Student: The target is an ASCH domain-containing protein from Eubacteriales: MDGLIIKKKWLDLIVNGKKTIEIRGSDTKKEGEKIYLLESGTHKIVATAVISATYPISCSDWSEEREEHCVDISYSDLKKRYKTPYAWVLSDVTPIKDIWYYKHPQGAVIWVKNVEVVNKN

The starting binder is a nanobody: QVQLVESGGGLVQAGGSLRLSCGASGTISRFFRMGWYRQASGKQRELVASILKDGTTVYADSVKGRFTISRDNAKNTVYLQMNSLKPEDTAVYYCKATEYSSGEPYRYWGQGTQVTVSS

Predicted structure:
């Protein structure tokens, strides 16, 4: 099962249900797949989720979905970071109650393929 | 085409309770998210509470512990139970629903219902 790397700030909002839209600079082919949510920098596996929809996010979408994406910048600033920003809708977010760790491959920034769980305490 | 109709608003004394209802013209179990937003005069619309398809609920900090969102799929209705009401809860309350189809978001808003809390 693959894992998505997310900074702790955003991952906390995803786990508590406030953030249901992850913002990325490209589409993904993993729509419908169950994935791990991985905390950036700590090698922690925090939850499982499903990417239930993806779409290029428009200016009106950005305004309408502020409470869902939780990102406090203008659409014009978003476009400075991403030529075509995408919304990845996360559903079925299931927190892992124990502390799980994974083996982080060198150079992985966005995705970890076939996550290897190395500690379940 | 989806239509959302709010009801249950009105005038209530501080400390009182109201129950808002949002009836949908279609099956609500298909919606990814349904929720209540409010807009006080001269302010931006803000999230009050939402319920996801999987049953996860989210509340604004200002209402947590006083308000409860719920749904009844058989009646195609989402409720907001508002207890221990305060004058600062005075606003127009809107129902919103979101679904995704063919890689596109669809969002539906109700007309709004006024809630006025007197001191």
């Amino acid at each position: 099962m693959d894992g998505l790397i997310i900074k702790k700030k955003w991952l906390d909002l995803i786990v508590n249900g406030k953030k249901t839209i992850e913002i990325r600079g490209s589409d993904t082919k993993k729509e419908g797949e169950k994935i791990y949510l991985l905390e950036s920098g700590t090698h922690k596996i925090v939850a499982t989720a499903v990417i239930s929809a993806t779409y290029p996010i428009s200016c009106s979408d950005w305004s309408e979905e502020r409470e869902e994406h939780c990102v406090d910048i203008s659409y014009s600033d978003l476009k400075k970071r991403y030529k075509t920003p995408y919304a990845w809708v996360l559903s079925d977010v299931t927190p892992i109650k124990d502390i799980w760790y994974y083996k982080h491959p060198q150079g992985a920034v966005i995705w970890v393929k076939n996550v290897e769980v190395v500690n379940k305490n | 085409q989806v239509q959302l109709v709010e009801s249950g608003g009105g005038l209530v004394q501080a400390g009182g309770s109201l129950r808002l209802s949002c009836g949908a013209s279609g099956t609500i179990s298909r919606f990814f998210r349904m929720g209540w937003y409010r807009q006080a005069s001269g302010k931006q619309r803000e999230l009050v509470a939402s319920i996801l398809k999987d049953g996860t609920t989210v509340y604004a900090d200002s209402v947590k512990g006083r308000f409860t969102i719920s749904r009844d799929n058989a009646k195609n209705t989402v409720y907001l139970q508002m207890n221990s009401l305060k004058p600062e809860d005075t606003a127009v309350y809107y129902c919103k629903a979101t679904e995704y189809s063919s890689g596109e978001p669809y969002r539906y808003w109700g007309q709004g219902t006024q809630v006025t809390v007197s001191s």

How does it sit on the target?

Tutor: Every structure and binding effect here is computed, not measured. Numbering is sequential along each chain, and all mutations are in the binder.

The binder's Arg33, Lys96 and Arg107 form salt bridges with an acidic, helical patch comprising target Asp61, Glu64, Glu65 and Glu68. On the target's strands, binder Phe32 rests against Thr20, Val89 and Ser91, and binder Tyr100 against Ala53, Tyr55 and Val89. CDR2 covers the target loop at Gly17 and Lys18.

Student: Does p.Phe32Tyr weaken the interaction with the target?

Tutor: Yes, it is predicted to weaken it. This CDR1 ring keeps its packing and adds a hydrogen bond to the backbone of target Leu90, so the contacts alone don't explain the loss.

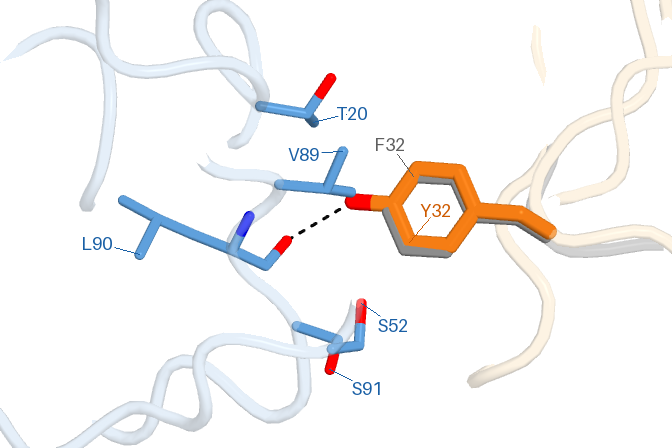
Binder p.Phe32Tyr, with the old side chain gray, the new one orange, and target residues including Thr20, Val89 and Leu90 blue. In every panel, a dashed line is a polar contact in that particular model; only those that persist from model to model count as bonds in the text.

Student: Would ordering p.Gly103Trp give me a better binder than I have now?

Tutor: No, the prediction is a roughly equivalent binder. Glycine in CDR3 only grazes target Thr54 and Tyr55, and tryptophan, for all its bulk, merely brushes those and Pro56. Binder Pro105 gains contact with target Asp61, without evident benefit.

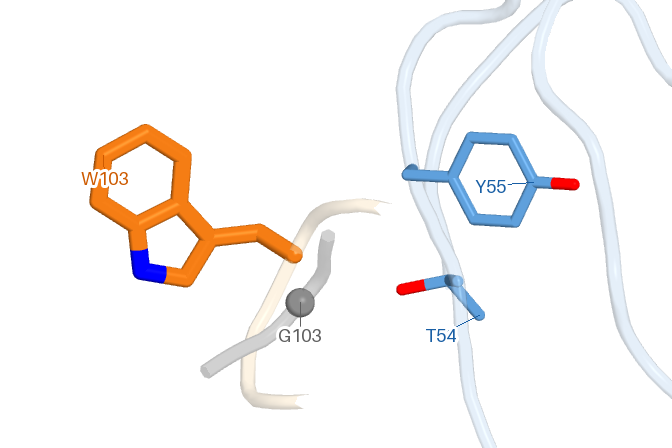
Binder p.Gly103Trp beside target Thr54 and Tyr55.

Student: Does p.Val58Thr strengthen the binder's hold?

Tutor: Yes, it strengthens predicted binding. Both side chains lie against target Gly17 and Lys18. Threonine keeps valine's branched shape but swaps a methyl for a hydroxyl, which may suit this polar loop, though no new hydrogen bond appears. This variant becomes the parent sequence, the basis for further mutation and comparison.

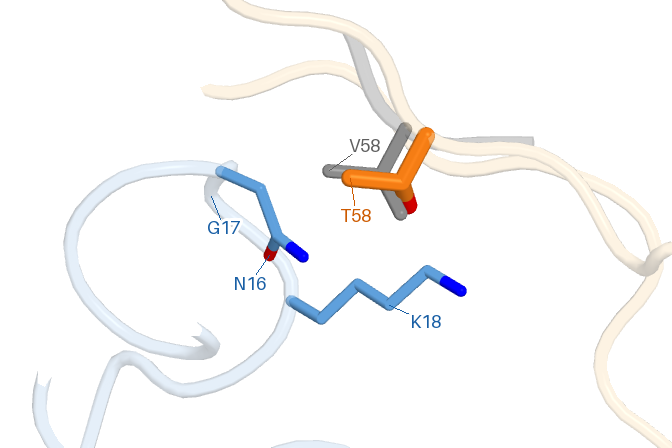
Binder p.Val58Thr beside target Asn16, Gly17 and Lys18.

Student: State how p.Gly103Asn alters the interaction.

Tutor: The modelled interaction is enhanced. Where glycine hardly reaches the target, asparagine packs against target Thr54 and hydrogen-bonds to its backbone and to target Glu31. Its amide, both donor and acceptor, seems well matched to these partners. The mutation joins the parent sequence.

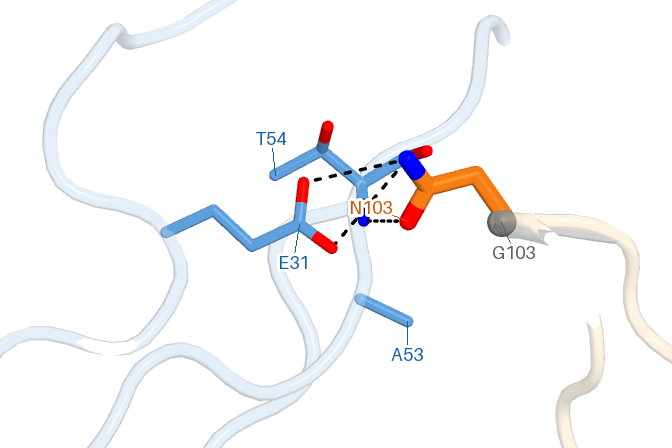
Binder p.Gly103Asn with target Glu31, Ala53 and Thr54.

Student: Tell me whether p.Arg107Tyr affects binding.

Tutor: It doesn't appear to in the predictions. This CDR3 position trades salt bridges with target Asp61 and Glu65 for hydrogen bonds, and lies against Glu65 as well as Glu64. Binder Lys96 gains a salt bridge to target Glu64, and binder Tyr100 a hydrogen bond to target Glu65. Gains and losses may cancel, and the parent sequence keeps arginine.

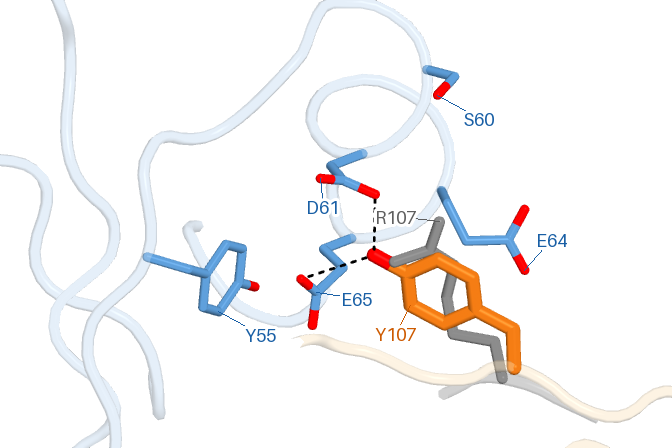
Binder p.Arg107Tyr with target Asp61, Glu64 and Glu65.

Student: Is the p.Arg33Ser variant going to bind worse?

Tutor: Yes, far worse, by prediction. Arginine in CDR1 lies along target Glu68 and pairs with its charge, whereas short, neutral serine makes no lasting contact. Binder Asn103 also loses its bond to the target's Thr54 backbone, suggesting that the arginine steadies the wider interface.

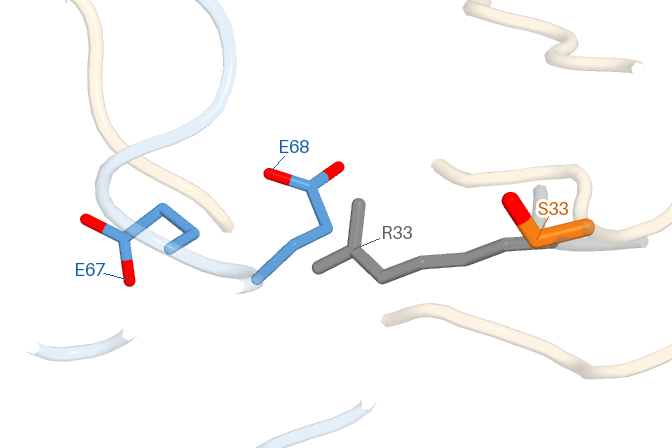
Binder p.Arg33Ser near target Glu67 and Glu68.

Student: Does p.Asn103Val weaken the interaction?

Tutor: Yes, it greatly weakens the computed interaction. Valine's side chain cannot hydrogen-bond to target Glu31 or the Thr54 backbone, and it only skims the surface. Losing those bonds is the likely cost.

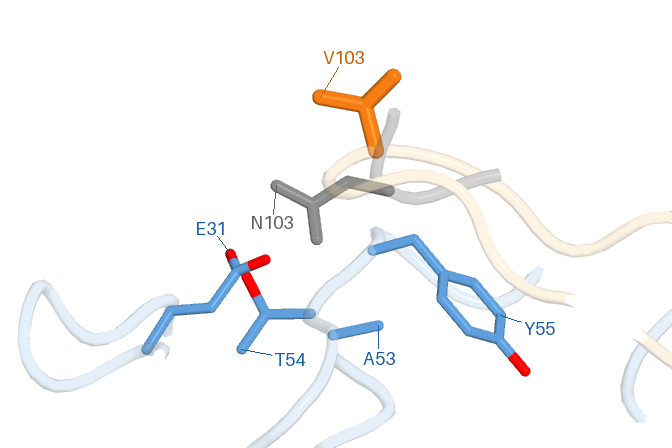
Binder p.Asn103Val near target Glu31, Thr54 and Tyr55.

Student: Would ordering p.Asp54Ser + p.Thr98Asp + p.Asn103Asp give me a better binder?

Tutor: No, a much worse one is expected, with no reliable bound arrangement. In the parent sequence, binder Thr98 sits near target Glu68 and binder Asn103 bonds to target Glu31, so aspartates could be repelled at both. Binder Asp54 is peripheral, but no mutation can be singled out.

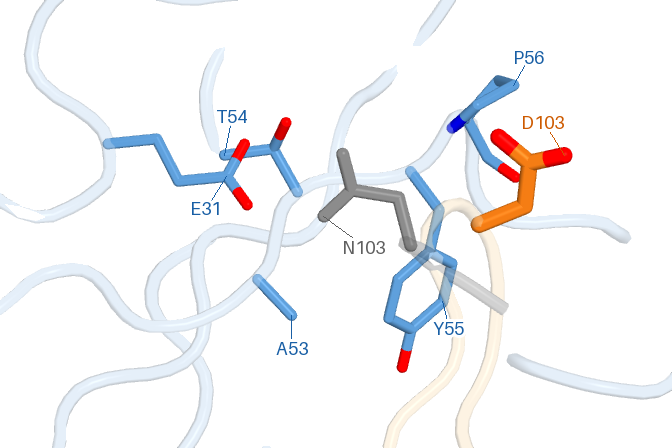
Binder p.Asn103Asp, overlaid on the parent sequence's pose, near target Glu31 and Thr54.

Student: Does p.Thr56Ile strengthen the hold on the target?

Tutor: No, predicted binding stays roughly where it was. Threonine in CDR2 brushes target Asn16 and Gly17, and isoleucine adds only a glancing touch on target Val93, probably burying too little to matter.

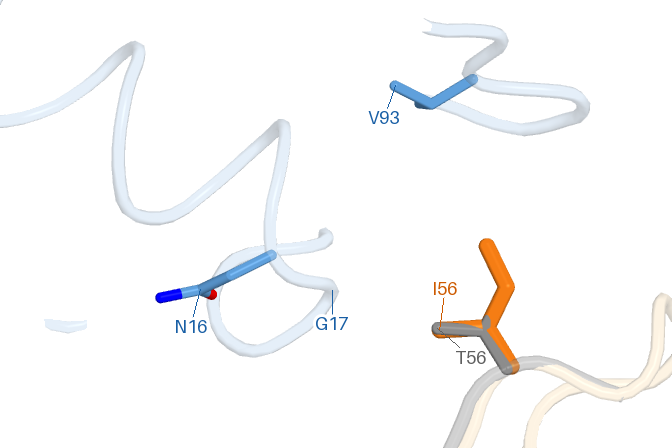
Binder p.Thr56Ile beside target Asn16, Gly17 and Val93.

Student: State how p.Arg33Pro + p.Thr58Pro + p.Arg107Gln alters the interaction.

Tutor: The predicted interaction is sharply diminished, and the binder's placement becomes uncertain. Arginines that pair with the target's acidic patch are gone, and prolines may distort the binder's backbone. These effects can't be separated here.

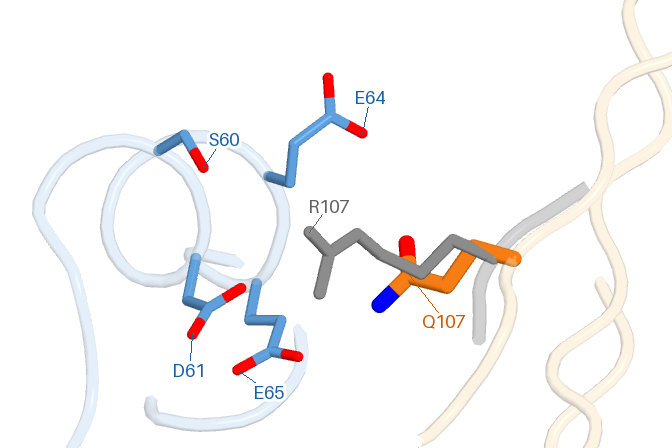
Binder p.Arg107Gln, overlaid on the parent sequence's pose, near target Asp61, Glu64 and Glu65.

Student: Tell me whether p.Phe32Tyr affects binding in the current parent sequence.

Tutor: It seems to: predicted binding weakens severely. Phenylalanine fits against target Thr20, Val89 and Ser91, but this time tyrosine yields no trustworthy complex. Perhaps its hydroxyl makes the side chain too long for the site.

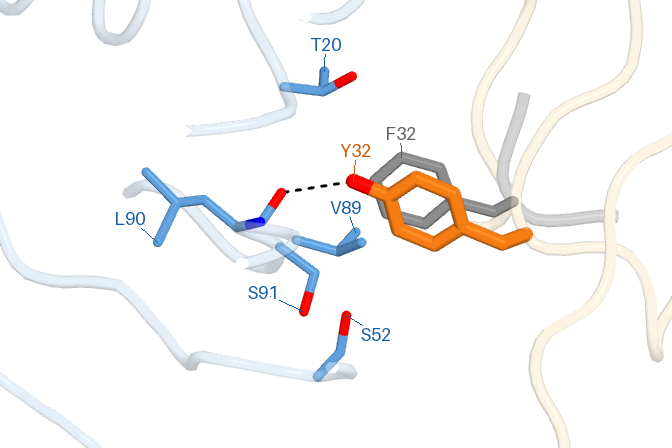
Binder p.Phe32Tyr among target Thr20, Val89, Leu90 and Ser91.

Student: Is the p.Phe32Tyr + p.Asn103Gly + p.Pro105Val variant going to bind worse?

Tutor: Yes, it is expected to be far worse, with no dependable placement. It combines a tyrosine that is unfavorable alone with the loss of binder Asn103's hydrogen bonds, and replaces the proline resting on target Tyr55. Each mutation's share is unknown.

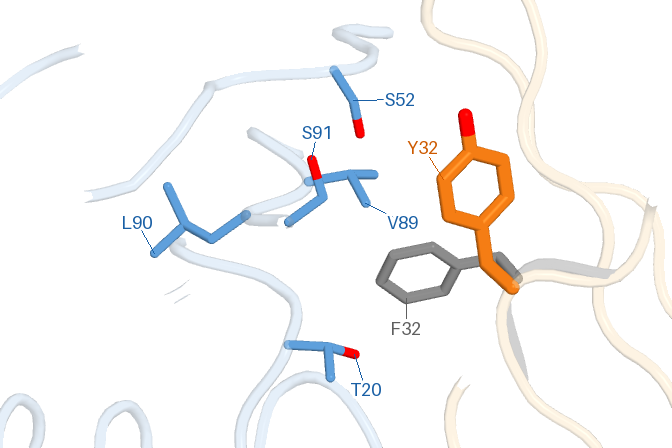
Binder p.Phe32Tyr, overlaid on the parent sequence's pose, near target Thr20, Val89 and Ser91.

Student: Does p.Tyr100His weaken the interaction?

Tutor: Yes, the modelled interaction weakens drastically, leaving no clear binding mode. Tyrosine in CDR3 spans target Ala53, Tyr55 and Val89. Smaller, more polar histidine probably covers this hydrophobic patch poorly.

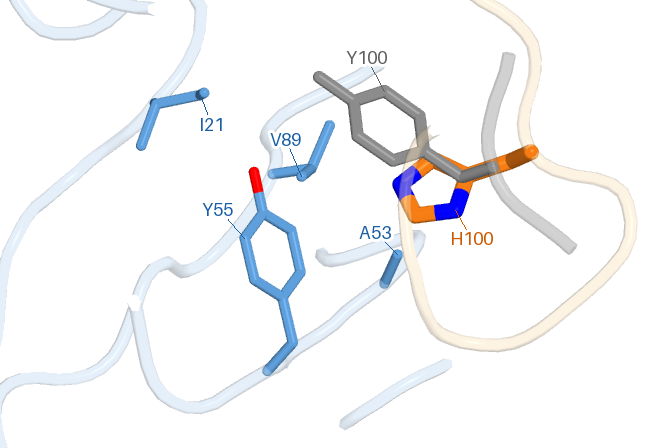
Binder p.Tyr100His, overlaid on the parent sequence's pose, near target Ala53, Tyr55 and Val89.

Student: Would ordering p.Thr58Glu give me a better binder?

Tutor: No, a worse binder is predicted. Glutamate gains a salt bridge with target Lys18 but gives up threonine's contact with target Gly17. A compact fit against this loop may be worth more than a charge pair.

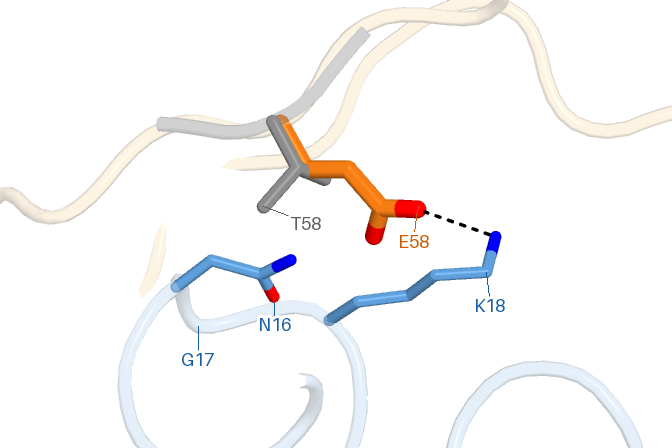
Binder p.Thr58Glu beside target Asn16, Gly17 and Lys18.

Student: Does p.Phe32His + p.Thr98Val + p.Arg107Tyr strengthen the binder's hold?

Tutor: Yes, it strengthens computed binding. Binder His32 still rests on target Thr20 and Val89, and adds hydrogen bonds to target Ser91 and the Leu90 backbone. Binder Val98, like the threonine, scarcely meets the target. Binder Tyr107 again hydrogen-bonds to target Asp61 and Glu65, while binder Lys96 gains its salt bridge to target Glu64.

The tyrosine is about neutral alone, which points to the other mutations or the combination, but neither is isolated. All three enter the parent sequence.

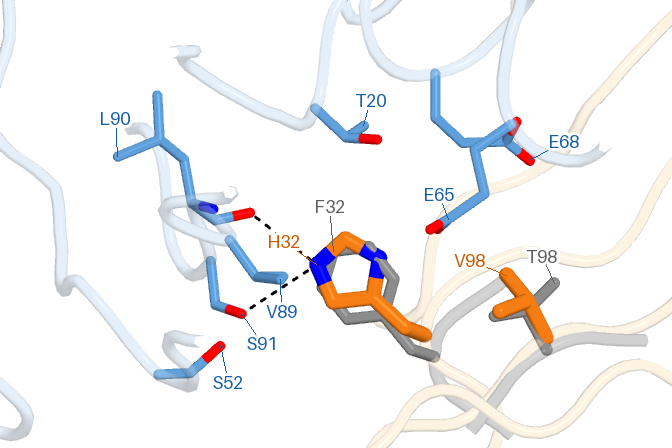
Binder p.Phe32His + p.Thr98Val with target Thr20, Glu65, Glu68, Leu90 and Ser91.

Student: State how p.Tyr100Glu alters the interaction.

Tutor: The predicted interaction is greatly diminished, and no convincing complex emerges. The ring covering target Ala53, Tyr55 and Val89 is lost, along with its hydrogen bond to target Glu65, which would probably repel the new carboxylate.

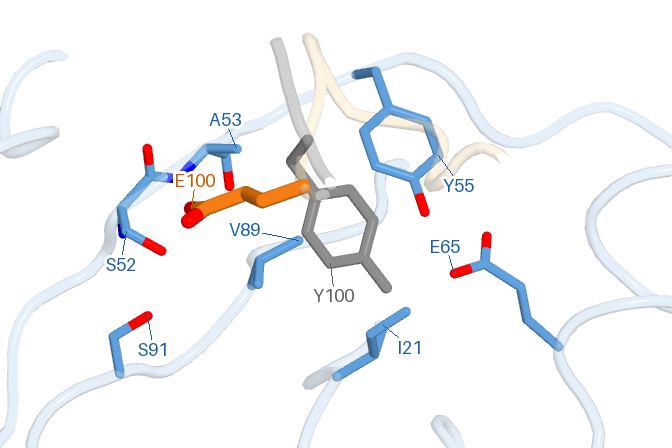
Binder p.Tyr100Glu, overlaid on the parent sequence's pose, near target Tyr55, Glu65 and Val89.

Student: Tell me whether p.Tyr107Asp affects binding.

Tutor: It seems to: modelled binding weakens a great deal, and the binder can't be placed reliably. Aspartate lacks tyrosine's reach and brings a negative charge toward target Asp61, Glu64 and Glu65, so repulsion is plausible.

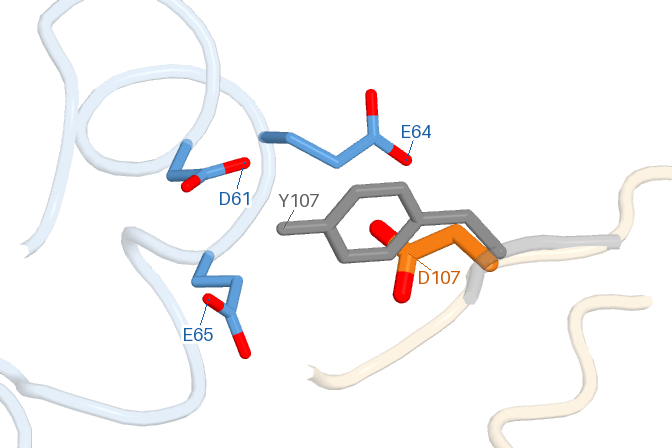
Binder p.Tyr107Asp, overlaid on the parent sequence's pose, near target Asp61, Glu64 and Glu65.

Student: Is the p.Arg33Lys + p.Lys96Ser + p.Tyr100Leu variant going to bind worse?

Tutor: Yes, far worse in the prediction, with no settled arrangement. Serine cannot replace binder Lys96's salt bridges to target Glu64 and Glu68. Lysine at binder position 33 keeps the charge but changes its geometry, and leucine at 100 lacks the flat ring. Any of these could contribute.

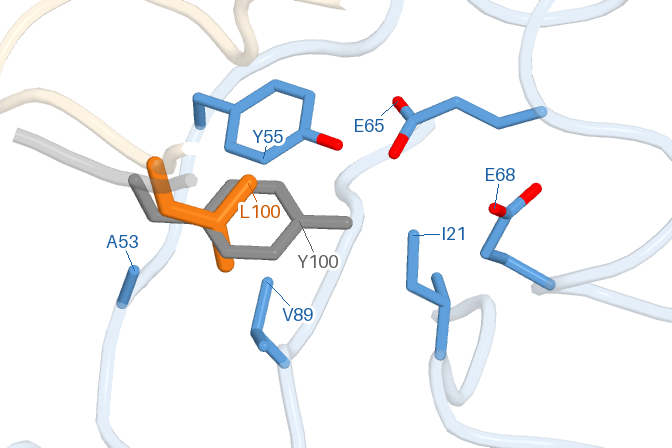
Binder p.Tyr100Leu, overlaid on the parent sequence's pose, near target Ala53, Tyr55 and Val89.

Student: Does p.Tyr107Phe weaken the interaction?

Tutor: Yes, a large weakening is predicted. Phenylalanine still lies against target Glu64 and Glu65, but the hydrogen bonds to target Asp61 and Glu65 vanish. The hydroxyl appears to be what makes a ring acceptable among these carboxylates.

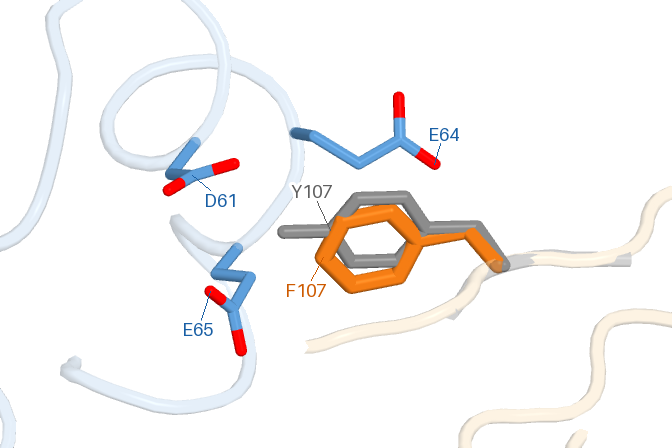
Binder p.Tyr107Phe with target Asp61, Glu64 and Glu65.

Student: Which design comes out best overall?

Tutor: The one carrying p.Phe32His + p.Val58Thr + p.Thr98Val + p.Gly103Asn + p.Arg107Tyr. It is predicted to bind far better than the start, with a confidently modelled interface.

Its sequence is: QVQLVESGGGLVQAGGSLRLSCGASGTISRFHRMGWYRQASGKQRELVASILKDGTTTYADSVKGRFTISRDNAKNTVYLQMNSLKPEDTAVYYCKAVEYSSNEPYYYWGQGTQVTVSS

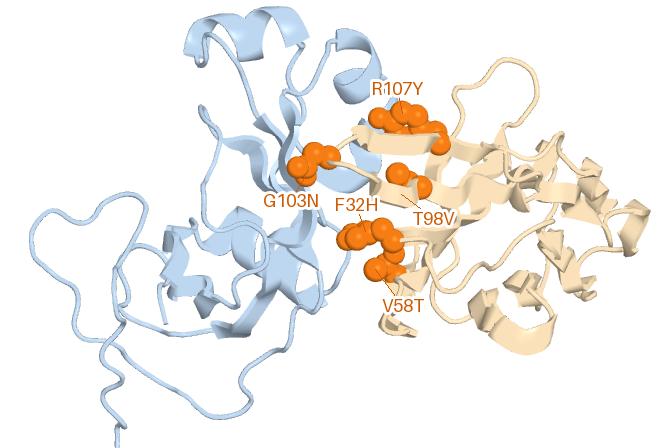
The whole final complex, with the target pale blue, the binder pale orange, and side chains that differ from the start as orange spheres.

Student: What does this target want from a binder?

Tutor: Against its acidic patch, the predictions favor positive charges and hydrogen-bond donors: binder Arg33, tyrosine or arginine at 107, and probably Lys96, which is never changed alone. On its strands they favor binder Tyr100 over the hydrophobic patch, Asn103 for its hydrogen bonds, and a compact ring at 32, either phenylalanine or, in the final combination, histidine. Against the target's Gly17 and Lys18 loop, they prefer small, polar threonine at binder position 58.

Extra bulk at the binder's rim, as with Ile56 or Trp103, brings no computed gain. The predictions argue against binder Tyr32, Ser33 and His100, against acidic residues at 58, 100 or 107, and against giving up the hydrogen bonds at 103 or 107 for a nonpolar side chain.